The site on the DUF5615 family PIN-like protein from Imperialibacter posed a problem of mixed chemistry. Its helices presented nonpolar side chains among glutamates and arginines, so a binder had to cover a greasy surface without stranding charges of either sign away from water.

Target sequence: MHCFLVDTQLPPLLSELLNERDFDSKHTATDFPNGQFLDDGSILNIAIEENRVVVTKDKDFKNNYLLRGAPPKVLFIQLGNSSNRELLNYFRKNLARIESLLDDGHYFITLGKDNIAAY

Starting binder, a 121-residue nanobody: EVQLVESGGGTVQPGGSLRLSCEVSGTGFKLLETGWDRQAPGKQRELVATIDRYGNLEYADSVKGRFAISRDKDKNTVYLEMNNLKPEDTAVYYCDVLILDFRTGDFVVSWGQGTQVTVSS

Predicted complex (target, then binder):
Amino acid sequence: MHCFLVDTQLPPLLSELLNERDFDSKHTATDFPNGQFLDDGSILNIAIEENRVVVTKDKDFKNNYLLRGAPPKVLFIQLGNSSNRELLNYFRKNLARIESLLDDGHYFITLGKDNIAAY
Amino acid sequence: EVQLVESGGGTVQPGGSLRLSCEVSGTGFKLLETGWDRQAPGKQRELVATIDRYGNLEYADSVKGRFAISRDKDKNTVYLEMNNLKPEDTAVYYCDVLILDFRTGDFVVSWGQGTQVTVSS
């Protein structure tokens, strides 16, 4: 089972979808005191301490992975300006593929409109 | 099963205002997000505004600053206040919901029958 930490810039409904699908997901803004004000360093520390995959569209988490590797693992979202409905639908359609890549030991997964790639 | 009843549409002059209402009722689901779409003749349906169960709001760029979405949780009613209306706002406006269906465990979108908004001089 994979655990997730969904970044503040993404909707809490994404965390709710993940939890409905029997993952353990937290969202920074809803599951932590003053979580909407956490800086990237604090989010990284929480992800490491709780063994959570960071779900984000913020390049700073991609850059941290390129410099330091996992932990934490990262799902990096490259869907552009998408609505909650579009994002949730994307995850509904692709969650099995994402889980498979994480099970196979990939630590950095990009989520794009036309492809899903692991590095 | 979810049921959606829209009201409040009509004809107004440019610069006018309207308030749309949508009553959400039924059983067997959890209401995750409510909102409004619109479809002008010959165009694709577009998302106009949404409010999720956490209170987060989204607006299409074309209506930002002019439209406001809100809800009355006590009555399961969602409102769209439309101000400074323009001819390009002419469309059928649909109430929509994103729900968690308890029977299937799936996230599903449902739409109402729509209400016509016409902005003309």

Residues were numbered sequentially along each chain, not by an antibody scheme. All structures and effects on binding were computed predictions, not measurements. Each candidate was made from the best design so far and compared with it.

## Candidate 1

V97H with L98D was predicted to weaken binding greatly. In the binder's CDR3, L98 had rested against target R85, while V97 only grazed it. Aspartate might have paired with that arginine, but no reliable pose emerged. Lost nonpolar contact or a disturbed loop base could have been responsible.

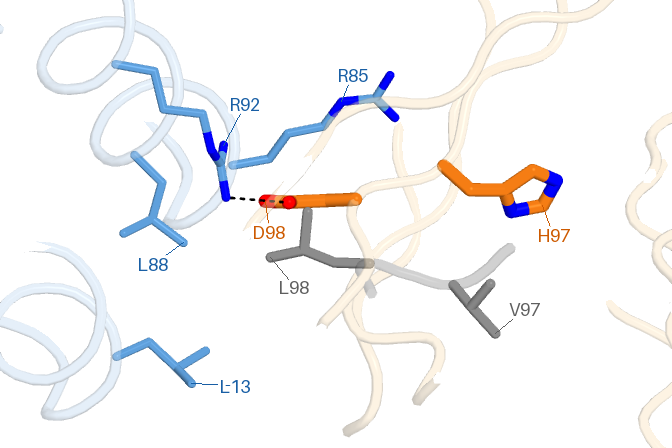
L98D and V97H near target L13, R85, L88 and R92, with old side chains gray, new ones orange and target residues blue. Throughout, dashed lines are the polar contacts of just the one model drawn; a bond that most other predictions lack is treated as absent in the text.

## Candidate 2

Grafting R53K, L98W, G105E and F107S onto the starting design sharply loosened its modelled grip. In CDR3, F107 had covered target L17 and E20, which serine was probably too small to do, and G105E put an acid near target E20. The binder could not be placed with confidence, and no single edit could be blamed.

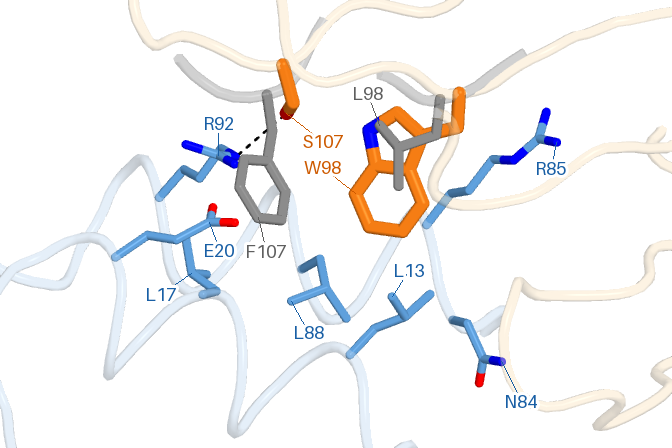
L98W and F107S among target L13, L17, E20, R85 and L88.

## Candidate 3

Y54L with D106V likely made the nanobody a far looser binder, with no dependable pose predicted. Y54 in CDR2 had lain against target P12, L13 and T30 and hydrogen-bonded to E16; D106 in CDR3 had paired with target R21. Neither aliphatic replacement could supply those polar bonds.

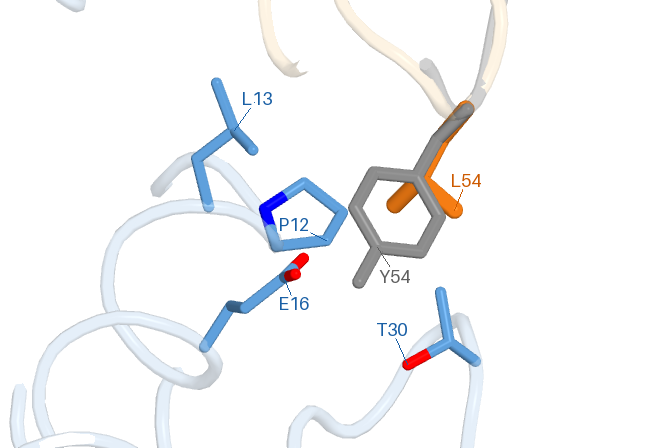
Y54L, laid onto the earlier pose, beside target P12, L13, E16 and T30.

## Candidate 4

The predicted grip of the G35P, E58G, L98P and G105Q variant loosened greatly, leaving its position uncertain. Glycine removed the CDR2 side chain that had hydrogen-bonded to the backbone of target N84. Both prolines fell near target R85 and may have distorted the binder's backbone.

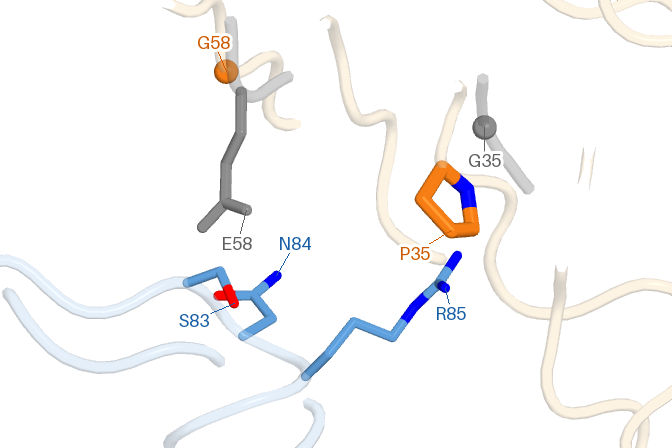
E58G and G35P, laid onto the earlier pose, near target S83, N84 and R85.

## Candidate 5

E33G, R53M, Y54H and D96E together weakened computed binding severely. Binder E33 and D96 had formed salt bridges with target R85, while binder R53 and Y54 had held target E16. Disturbing both polar clusters at once may have been too much, though no trustworthy pose remained to show it.

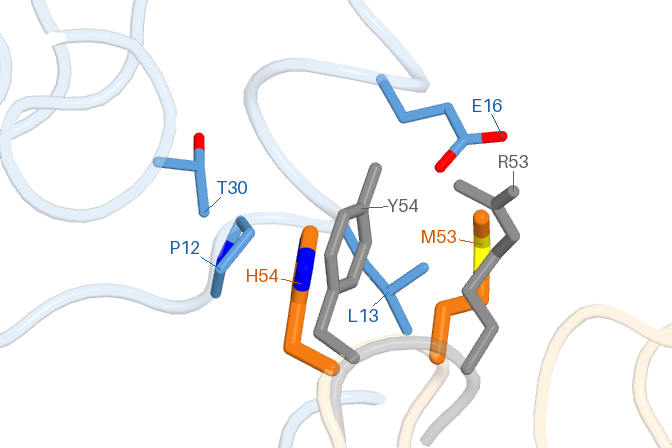
Y54H and R53M, laid onto the earlier pose, beside target P12, L13, E16 and T30.

## Candidate 6

Adding L98N and V109L to the starting design greatly loosened its predicted grip, and no clear pose survived. Both CDR3 positions had bordered target R85. Arginine has a hydrocarbon stem, which leucine at binder position 98 probably suited better than asparagine did.

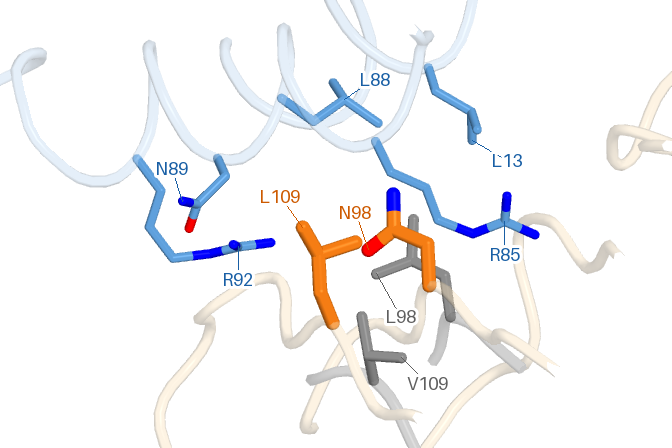
L98N and V109L near target R85, L88, N89 and R92.

## Candidate 7

R53K, D96N, L100K and F107W made the nanobody a tighter binder in the prediction. In CDR3, W107 kept phenylalanine's contacts with target L17 and E20 and extended to L13, E16 and L88. It also hydrogen-bonded to target E20 and made a backbone hydrogen bond with target R92. A larger ring bearing an NH donor plausibly suited this partly polar patch.

Binder K100 added a salt bridge to target E20, K53 preserved the one to target E16, and N96 held target R85 by a hydrogen bond in place of a charge pair. Elsewhere, binder E58 gained contact with target S83, while E33 lost its bond to target N84 and D52 its packing against target L13. The four edits shared the credit and were carried forward.

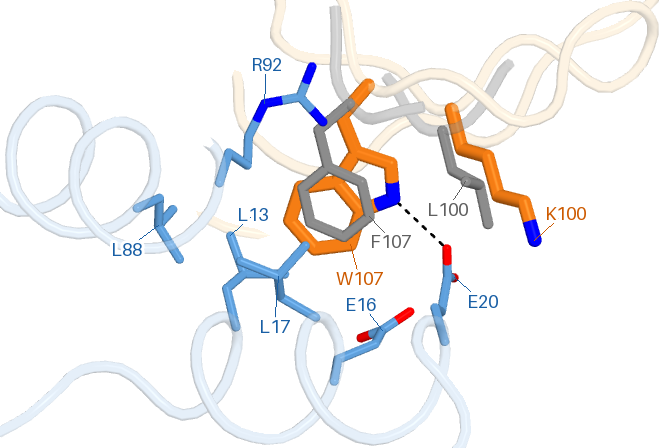
F107W and L100K among target L13, E16, L17, E20, L88 and R92.

## Candidate 8

The modelled grip of the K100R and W107F variant loosened sharply, with no reliable pose. Arginine retained the positive charge facing target E20, whereas phenylalanine gave up the indole's reach and its donor to that glutamate. The smaller ring was the likelier cause, although it was not tested alone.

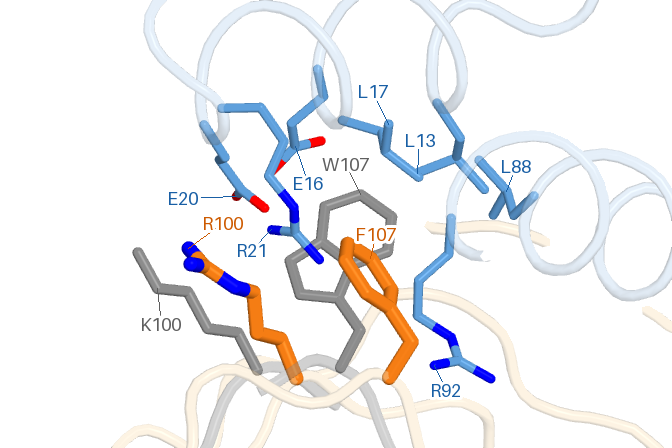
W107F and K100R near target L13, L17, E20, R21 and L88.

## Candidate 9

Y54I with E58P was predicted to weaken binding greatly, and the binder shifted. I54 left the tyrosine's seat on target P12, L13 and T30, lost the bond to E16, and merely brushed target T8, L10 and P11. P58 lay against target N81, S82 and S83 without glutamate's bond to N84. CDR1 also lost contacts with target L13, E16 and R85, suggesting that the original CDR2 pair helped align the neighboring loop.

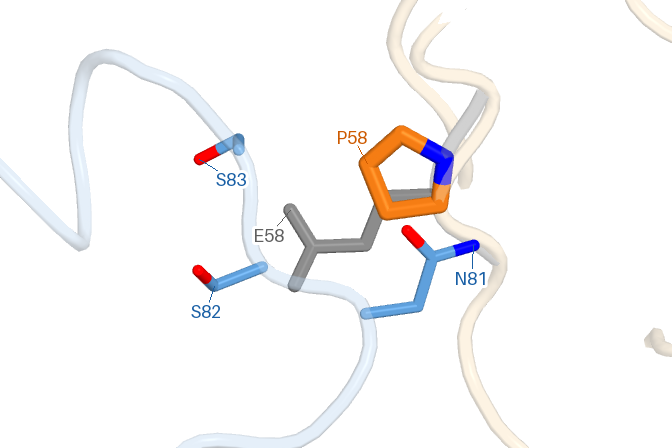
E58P beside target N81, S82 and S83, with the old binder laid onto the new pose.

## Candidate 10

Grafting D52M and W107Y onto the best design so far severely loosened its computed grip and left the pose unresolved. D52 in CDR2 had only skimmed target P12 and L13, while W107 had reached from target L13 to L88. Tyrosine offers a ring and a donor, but perhaps in an unsuitable geometry; methionine's bulk may also have interfered.

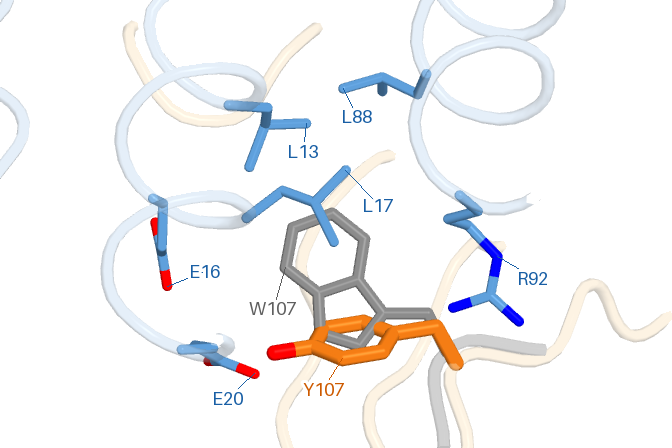
W107Y, laid onto the earlier pose, among target L13, E16, L17, E20, L88 and R92.

## Candidate 11

N56V with K100R was expected to make a tighter binder. In CDR2, valine settled against target P12, which asparagine had scarcely reached, and binder D52 regained contact with target L13. R100 kept lysine's packing and salt bridge with target E20. Better nonpolar coverage was a plausible explanation, though neither edit was isolated. Both were carried forward.

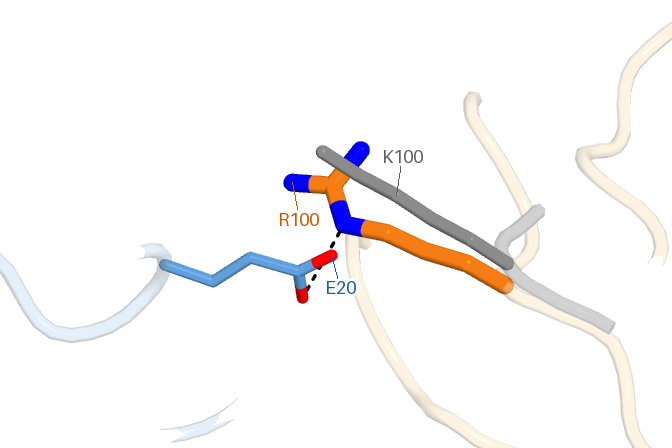
K100R beside target E20.

## Candidate 12

The predicted grip of the T50I, Y54W, E58I and G105I variant loosened greatly, and no convincing pose was found. Binder T50 and G105 had made little or no contact. Isoleucine could not reproduce E58's bond to the backbone of target N84, and tryptophan may have fitted poorly against target P12 and L13.

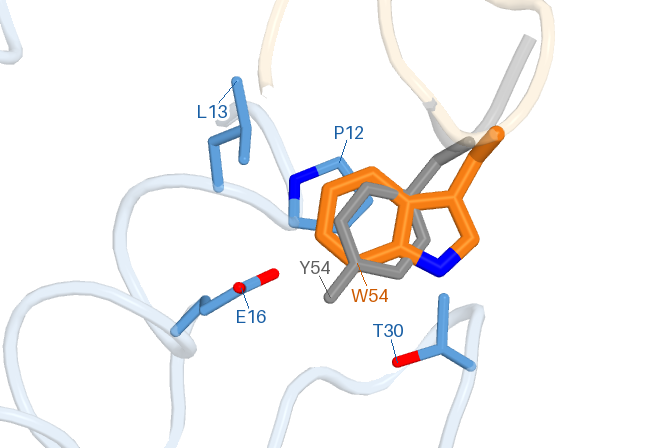
Y54W, laid onto the earlier pose, beside target P12, L13, E16 and T30.

## Candidate 13

Y54W with W107Y sharply weakened modelled binding, leaving no secure placement. Binder Y54 had hydrogen-bonded to target E16, and W107 to target E20, each while covering nonpolar neighbors. The swap kept both positions aromatic, suggesting that ring shape or donor position mattered at one or both.

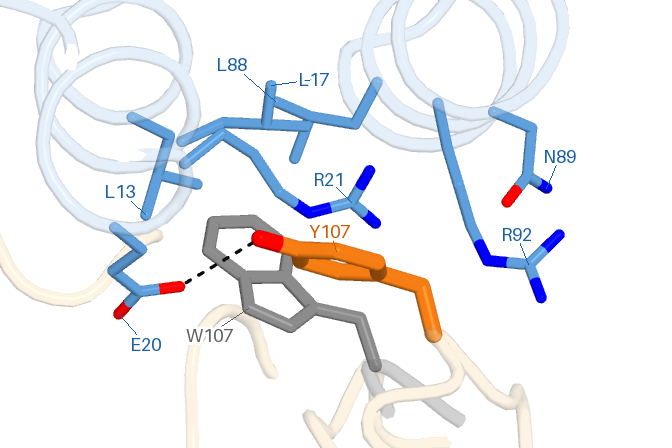
W107Y among target L13, L17, E20, L88 and R92.

## Candidate 14

Introducing D52A, Y54F, L98E and W107D greatly loosened the predicted grip. Phenylalanine lacked the hydroxyl for target E16, alanine offered less surface to target L13, and glutamate brought charge near target L88. Aspartate replaced the broad indole with an acid beside target E20. Without a credible pose, these possible costs could not be separated.

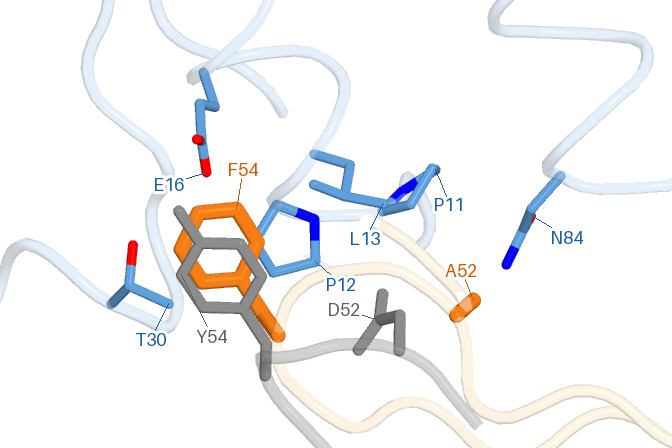
Y54F and D52A, laid onto the earlier pose, near target P12, L13, E16 and T30.

## Candidate 15

E33I with R100G likely made the nanobody a tighter binder, as modelled. The edits gave up salt bridges to target R85 and E20, respectively, and G100 made no steady contact. However, I33 in CDR1 nestled against target L13 and R85, and other binder residues took over the charges: framework D37 paired with target R85, and K30 with target E20. Binder D106 also gained a bridge to target R92, while V56 eased away from target P12. The pair apparently added packing without leaving either charge unanswered, and both edits were kept.

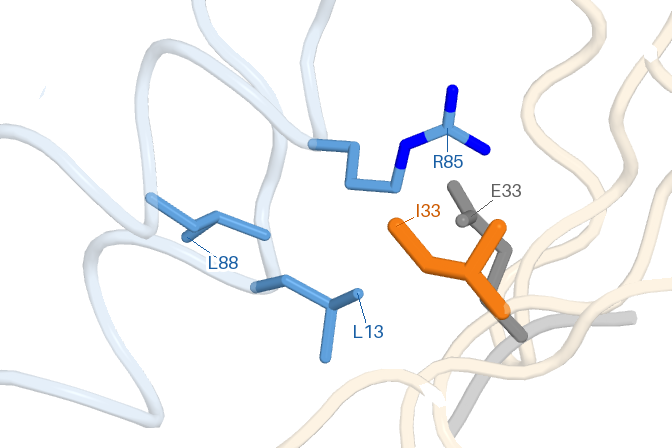
E33I beside target L13, R85 and L88.

## Candidate 16

The computed grip of the K53R and V56D variant loosened greatly. R53 kept the salt bridge to target E16 and contact with L13 but lost lysine's packing against E16, while D56 set a charge near nonpolar target P12. In CDR3, D106 lost its bridge to target R92, and W107 its packing against target E16 and E20. The local contacts did not explain those distant losses.

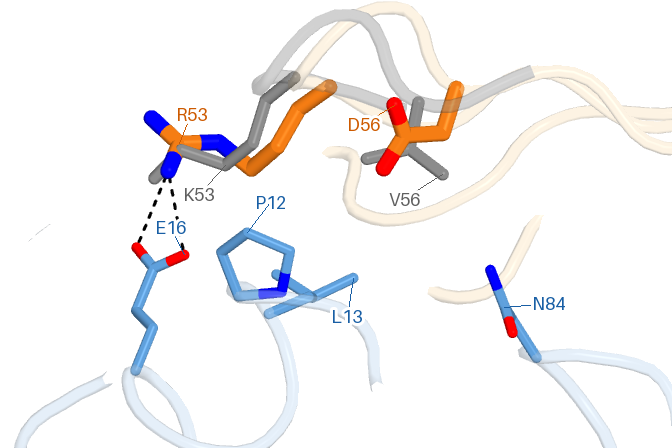
K53R and V56D near target P12, L13, E16 and N84.

## What the predictions favored

Candidate 15 was the best design overall, with a confidently modelled interface and far better predicted binding than the start. It carried E33I, R53K, N56V, D96N, L100G and F107W.

Final sequence: EVQLVESGGGTVQPGGSLRLSCEVSGTGFKLLITGWDRQAPGKQRELVATIDKYGVLEYADSVKGRFAISRDKDKNTVYLEMNNLKPEDTAVYYCNVLIGDFRTGDWVVSWGQGTQVTVSS

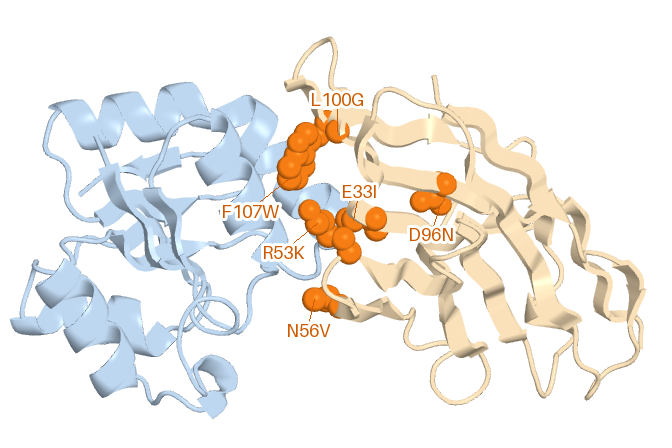
The final complex, with the target pale blue, the binder pale orange and side chains that differ from the start as orange spheres.

Because edits always came in groups, preferences at single positions remained inferences. The predictions favored two aromatic anchors bearing hydrogen-bond donors: tryptophan at binder position 107, spread over target L13, L17 and L88 and bonded to E20, and tyrosine at 54, covering target P12 and L13 and bonded to E16. Aliphatic side chains at binder 32 and 33 added cover for target L13.

Around this core, the predictions favored complementary polar groups: binder lysines at 30 and 53 for the target's glutamates, D37 and N96 for target R85, D106 for target R92, and E58 for the backbone of target N84. Salt bridges from binder 33 and 100 were dispensable when other residues supplied them. The changes to avoid, seen only in candidates predicted to bind far worse, were replacing binder Y54, E58 or L98 and exchanging W107 for anything smaller, even another aromatic.